The target was the bacterial protein annotated as "RNA signal recognition particle 4.5S RNA".

Target sequence: MPKYVDGFVLPVPKKNLAAYFKMAKAASKVWRDHGALEYRECVGEDMKVKFGTPFPKQMNCKPSETVVFSWIVYKSRAHRDQVNAKVMKDPRIAEMCDEKNMPFDAKRMLYGGFSVAVEI

Starting antibody Fv, numbered sequentially along each chain: VH: EVQLVQSGAEVKKPGESLKISCKGSGYWGFAGLVGWVRQMPGKGLEWMGIIYLLDDDTRYSPSFQGQVTISADKSITTAYLQWSSLKASDTAMYYCARSNPFISPYVLYLWGQGTLVTVSS VL: DIVMTQTPLSSPVTLGQPASISCRSSQSLEDDFGKNWLSWLQQRPGQPPRLLIYEASYRASGVPDRFSGSGAGTDFTLKISRVEAEDVGVYYCMQTLEIPWTFGGGTKVEIK

Here is the predicted structure of the unmutated complex.
């Protein structure tokens, strides 16, 4: 069974980065407690690229925004579904998911699940 | 614990309006969809429609288009099913159900307890 | 509209014996990525529906492993390896490939 990855790319206002990573740290514990193999949250750094389309351009970022690239790794698709079912029931996640206090606009987030095809 | 809790049973007369609710707890209130399903007494399940919570995009079964209104209030994580003028044939159990977008986007994963609506003169 | 046909309509089963429920769709439920958008629901007497199986073969959280789903395209099967008293109820298949989403007519499982 191939490993499985949930991937996220989103614009985050620079003024909200501290709040975003505080939330991300709390969320990482919930996913890890329920068996996720890996949880990463990465802030954009080297974004003025000349090969391909830069992430900020593709995401229509304002100058006041940065790009966050995140992923969660699981043992398989079935494991990912089991972990996410438990995470969605975890009261710690419910406390974070107040739309009024979200440090980013969820409508602008890219999200999807990926089956690992190549791994060394 | 995550639950969908529906409003209580209703006894109504033909021609009256009604709005029933489906409140989620412990969920991301802005993600996924909520569906409504009718079950007439002694009958099977009928899909009425869905609403996508992020943008309020709403889709109806042709059998229910124009008969009911589906809406949501994300600030209180609640979806609604509404009639402007009830008919005796609206007597049924009404279930709400919700997707888990982090598992499968078009699956009614979690179900409410149902709201019995009785319409009689 | 995609028509969903379930057989049998009623399945009386001896405790501890297997049960098998068939669902046939009027057109393929397979999407462009090879996923089959077929769910199985259980409705115990006096209770709301409960998700058992999604995407034809994945078991929902908390569903015992005696329940399994199989099939692709137009033909799908729900199996209960050893029926228990709590498995009494009506089982529905449901497609979510295209709107309107549609249910099968249901299969009543009961202990004889």

All structures and binding outcomes here were predicted by computation, and none was measured.

Trial 1 made the replacements VH D56S/Y109F, and predicted binding was essentially unchanged. VH position 56, in CDR-H2, had no lasting contact with the target as either aspartate or serine. VH Y109, in CDR-H3, had only grazed target A85, and phenylalanine lost even that. Neither the carboxylate nor the hydroxyl seemed to have been doing much at the interface. The starting design remained the template, the design on which further replacements were made.

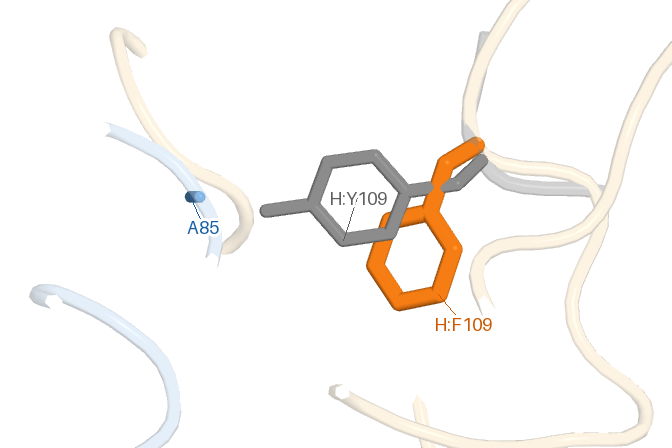
VH Y109F near target A85, with the old side chain in gray, the new one in orange and the target residue in blue. Dashes in these pictures mark polar contacts in a single prediction; the text follows the consensus of the predictions, so the two can differ.

Trial 2 combined VH W28R/F102L with VL Y58W and ranked worse than the template. VH F102, in CDR-H3, had rested against target N84, M88 and Y111, with backbone hydrogen bonds to target R80 and N84. Leucine kept the interactions with target N84 and reached target W31, but gave up the rest. In CDR-H1, VH R28 brushed target A94 and C97, where tryptophan had made no stable contact. In CDR-L2, VL W58 still lay against target R77 and added target A78. Losing the broad ring of VH F102 was a plausible cost, though the three replacements were not separated. None was kept.

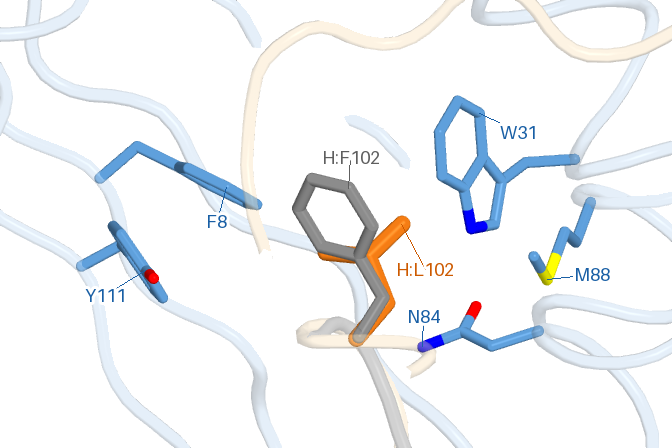
VH F102L with target F8, W31, N84, M88 and Y111.

Trial 3, VL S57Y/Y58R, was predicted to boost binding. VL position 57 stayed out of contact before and after. VL R58 lay against target R77 as the tyrosine had, now putting two positive charges close together. Arginines can stack through their flat guanidinium groups, and the nearby acids, target D81 and VL E55, may have eased the repulsion. Still, the contacts did not clearly explain the gain or show which replacement supplied it. Both went into the template.

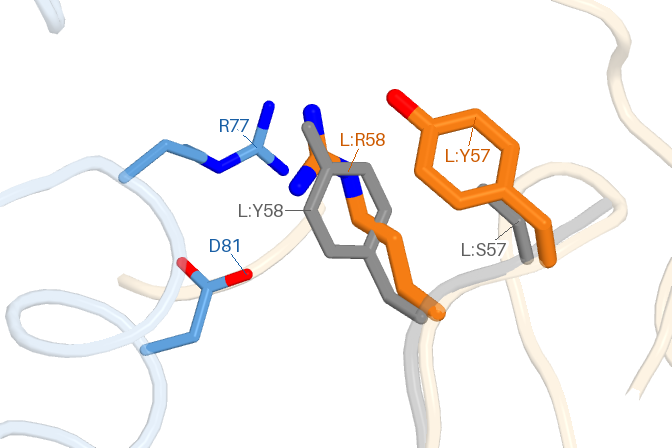
VL S57Y/Y58R with target R77 and D81.

Trial 4 paired VH F30I with VL E55Q, and predicted binding was far weaker. In the template, VH F30 of CDR-H1 sat against target E99 and M102, while VL E55 of CDR-L2 formed a salt bridge with target R77. The variant could not be placed reliably on the target, so its contacts could not be read. Exchanging a flat ring for a smaller, branched side chain and neutralizing the acid may have loosened two separate parts of the interface at once. The template was retained.

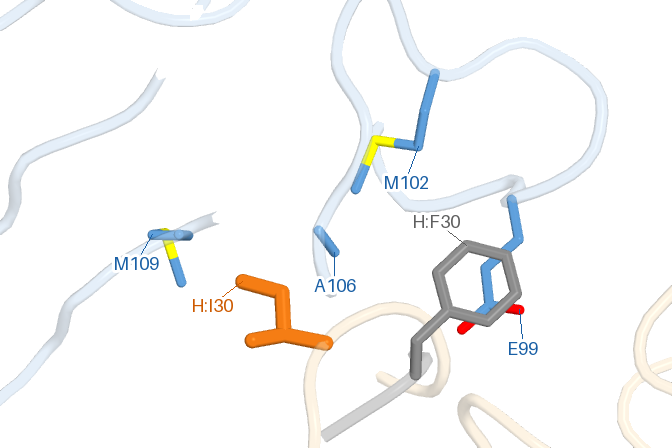
VH F30I with target E99, M102, A106 and M109.

Trial 5, VH V34I/I103V, ranked about level with the template. VH position 34, in CDR-H1, did not engage the target with either side chain. In CDR-H3, VH V103 did everything the isoleucine had done, keeping the backbone hydrogen bonds to target R77 and R80 and the packing against target D81, N84 and A85. Elsewhere, VH W28 gained contact with target I93. The extra carbon of isoleucine appeared dispensable against this target helix, but with no clear gain the pair was not carried forward.

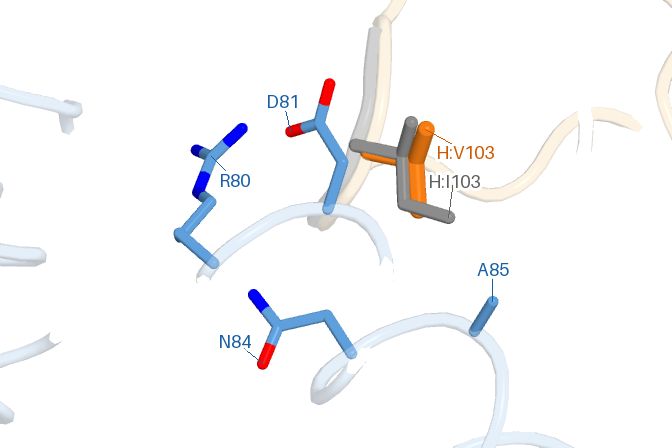
VH I103V with target R80, D81, N84 and A85.

Trial 6 joined VH G26L/P101I to VL R58G and was predicted to diminish binding sharply. VH L26, in CDR-H1, skimmed target A94 as the glycine had, and also target C97. VH position 101, in CDR-H3, stayed in marginal contact with target Y111, and VH F102 picked up target F8. The evident loss was at VL position 58, where glycine left no side chain to meet target R77. Replacing a glycine and a proline could also have disturbed the shapes of the VH loops, so the cause remained open. The template did not change.

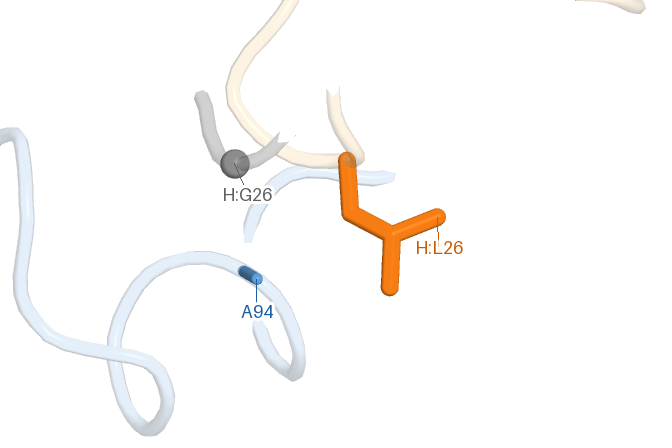
VH G26L near target A94, with the old binder superimposed on the new pose.

Trial 7 made VH L54Y and VL R58Y, which ranked far worse. VH L54, in CDR-H2, had fitted against target A106 and K107, whereas the larger tyrosine met only target K107. VL Y58, the starting residue, still packed against target R77 and removed the pairing of like charges. A compact aliphatic side chain may have suited the surface at target A106 better than a ring, and the reversion may have undone the gain of trial 3. Their shares of the loss were unknown, and both were discarded.

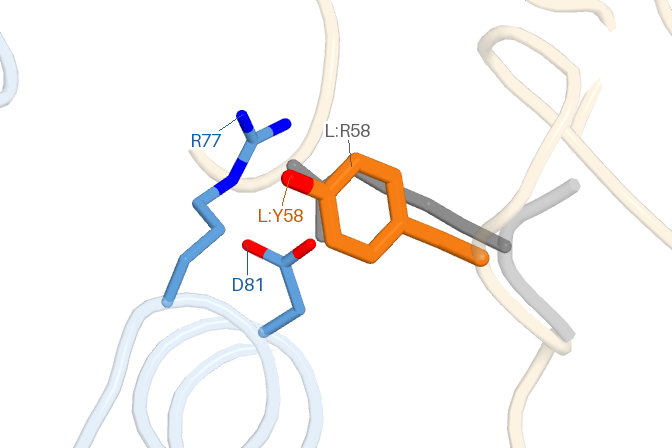
VL R58Y with target R77 and D81.

In trial 8, VH I103W with VL K35P gave much weaker predicted binding. VH I103 had nestled against target D81, N84 and A85, and VL K35, in CDR-L1, had sat near the like charge of target R77. No dependable arrangement of the complex emerged for the variant. Since isoleucine and valine both fitted at VH position 103, tryptophan was plausibly too bulky to let the backbone reach target R77 and R80. Proline might equally have distorted CDR-L1. The template stood.

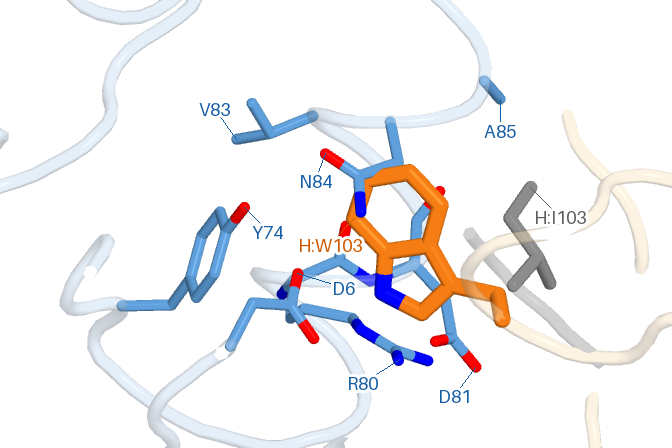
VH I103W with target D6, Y74, R80, D81, V83, N84 and A85, with the variant superimposed on the earlier design's pose.

Trial 9, VH G29I/F102L/Y109R, ranked worse. In CDR-H1, VH I29 reached target C97 and M102, which glycine had not, but its neighbor VH F30 lost target E99 and M102. The new packing thus seemed to come at the expense of the old. VH L102 kept the backbone hydrogen bonds this time, stayed against target N84 and Y111, and added target W31. VH R109 lost the tyrosine's faint contact with target A85. Both variants with VH L102 had now fared worse, hinting at a preference for the ring, although lost contacts at that position could not explain this result. The set was dropped.

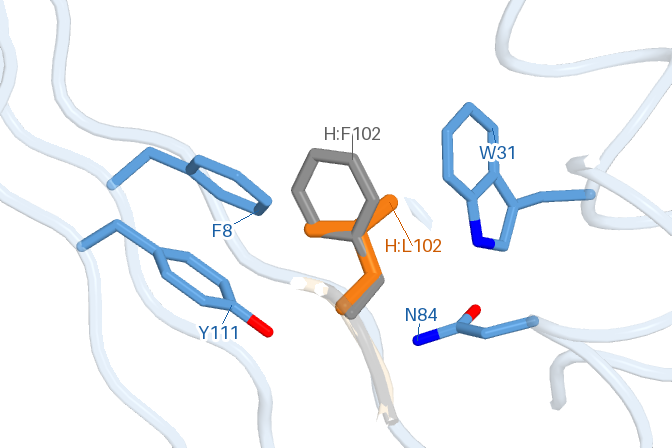
VH F102L with target F8, W31, N84 and Y111.

Trial 10 combined VH G29V with VL R58E, and predicted binding was far weaker. VH V29 gained contact with target C97, while VH Y27 lost it. VL E58 no longer lay against target R77 and instead placed its negative charge near target D81. An acid might have looked like a natural partner for the target arginine, but the model suggested that it met the neighboring aspartate instead. That repulsion and the lost packing were a reasonable explanation, with a contribution from VH V29 not excluded. Neither replacement was adopted.

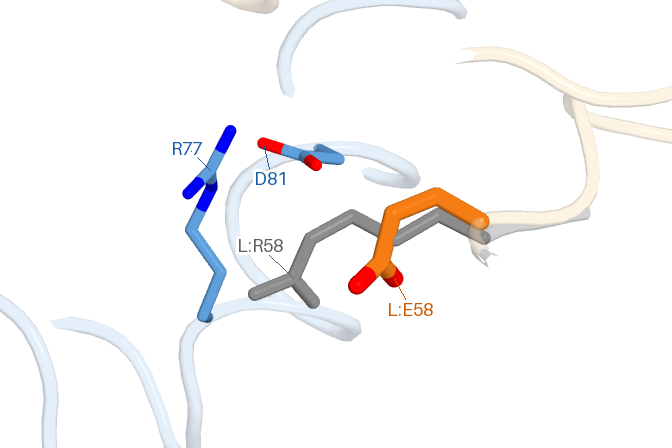
VL R58E with target R77 and D81.

Trial 11 made VH G29I/A31M/I103V, and predicted binding was stronger. In CDR-H1, VH M31 reached target M109, where alanine had made no lasting contact. VH I29 did not engage the target this time, VH V103 preserved the isoleucine's interactions, and VH Y27 lost contact with target M88. A long, flexible, nonpolar side chain meeting a methionine in a target loop was the most visible candidate for the gain, though it was not tested alone. All three replacements entered the template.

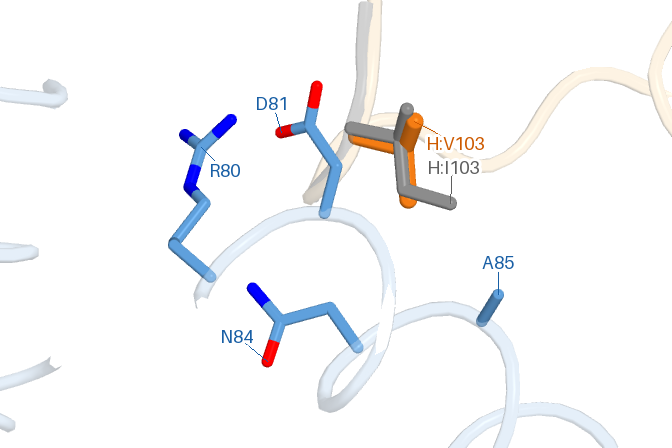
VH I103V beside target R80, D81, N84 and A85.

Trial 12, VL F33Y/K35N, left predicted binding about the same. VL position 33, in CDR-L1, made no stable contact with either ring. VL N35 removed the positive charge near target R77 and formed no contact of its own. Relieving that apparent repulsion seemed to be worth little here, perhaps because a flexible lysine could already turn toward solvent. The template was kept as it was.

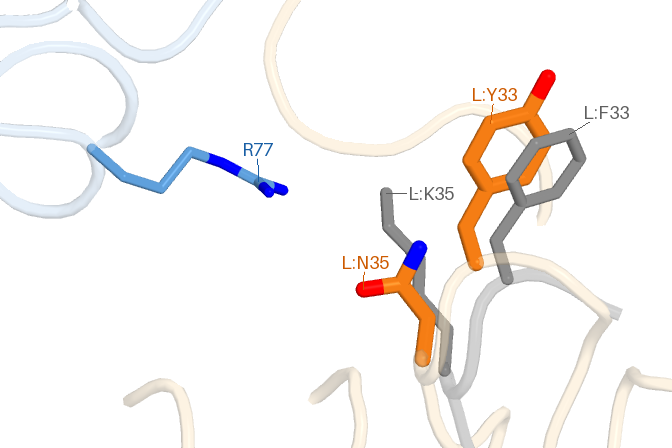
VL F33Y/K35N with target R77.

Trial 13 paired VH Y109E with VL K35N and ranked better. VH Y109 had packed against target A85 in this template, and glutamate only grazed it. VL N35 again removed the charge near target R77. The new contacts lay elsewhere: framework residue VH K74 formed a salt bridge with target E99, VH F30 added target C97, and VH Y27 regained target M88. In exchange, VH Y27 left target I93 and C97, and VH R98 left target M88. This suggested a small shift in how the antibody was seated. Comparison with trial 12 pointed toward VH Y109E or the combination, but the glutamate's own contacts did not account for the gain. Both replacements joined the template.

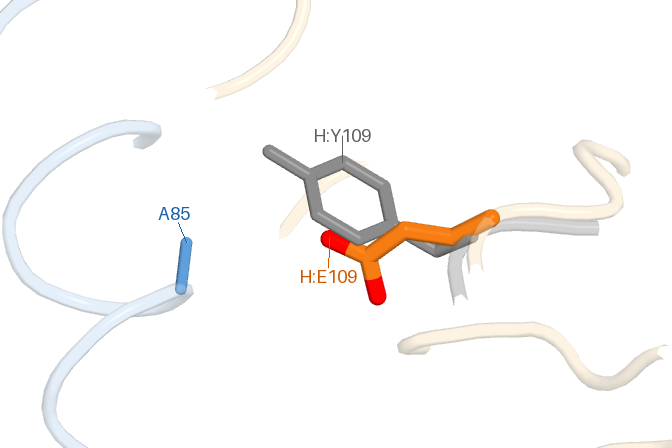
VH Y109E with target A85.

Trial 14, VH W28I with VL Y54L/R58E, was predicted to diminish binding greatly. In the template, VH W28 had only brushed target C97, framework residue VL Y54 had hydrogen-bonded to target D81, and VL R58 had rested on target R77. The variant's placement was too uncertain to assign contacts. Leucine could not supply that hydrogen bond, and glutamate may again have faced target D81, so the two VL replacements plausibly harmed the same patch. The set was rejected.

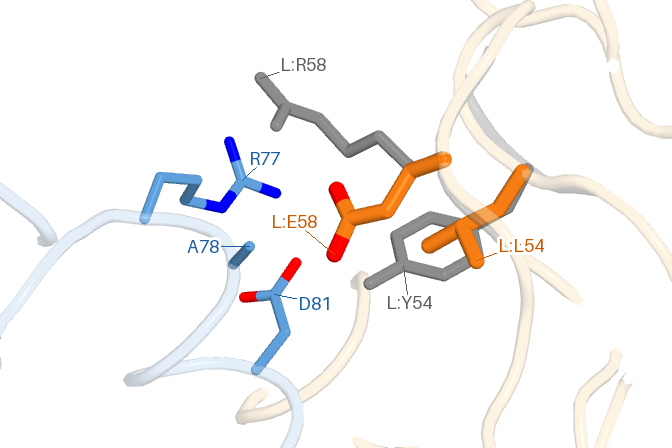
VL Y54L/R58E with target R77, A78 and D81, with the variant superimposed on the earlier design's pose.

The best design overall came from trial 13 and carried VH G29I/A31M/I103V/Y109E and VL K35N/S57Y/Y58R. It ranked far better than the start, and its interface was predicted with confidence.

Final sequence: VH: EVQLVQSGAEVKKPGESLKISCKGSGYWIFMGLVGWVRQMPGKGLEWMGIIYLLDDDTRYSPSFQGQVTISADKSITTAYLQWSSLKASDTAMYYCARSNPFVSPYVLELWGQGTLVTVSS VL: DIVMTQTPLSSPVTLGQPASISCRSSQSLEDDFGNNWLSWLQQRPGQPPRLLIYEAYRRASGVPDRFSGSGAGTDFTLKISRVEAEDVGVYYCMQTLEIPWTFGGGTKVEIK

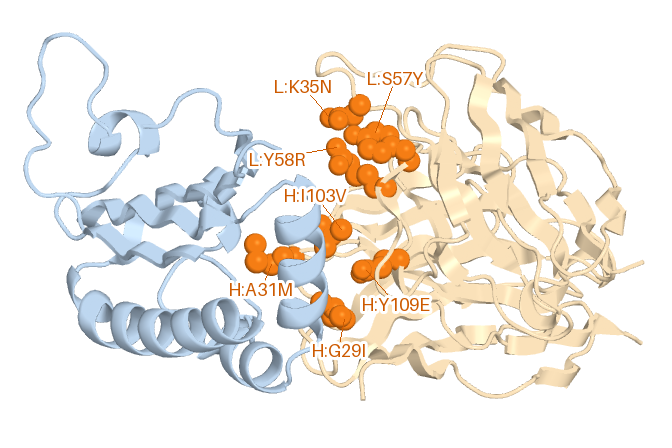
The final complex, with the target in pale blue, the binder in pale orange and side chains that differ from the start as orange spheres.

The predictions favored a binder that held the helical stretch from target R77 to K89 with CDR-H3. That meant an aromatic VH F102 against target N84, M88 and Y111, a compact valine or isoleucine at VH position 103, and backbone hydrogen bonds at both. VH V2, Y27 and N100 covered target M88 and K89. Around target R77 and D81, the favored set was an acid at VL position 55, a hydrogen-bonding tyrosine at VL position 54 and arginine at VL position 58. From target C97 to M109, the models preferred nonpolar packing by VH F30, M31 and L54, alongside the salt bridge from VH K74 to target E99.

Because replacements were always made in groups, the preferences at single positions remained inferences. With that limit, the predictions disfavored designs with glutamate or glycine at VL position 58, a bulky ring at VH position 54 or 103, no ring at VH position 30 or 102, or the loss of the polar partners of target R77 and D81.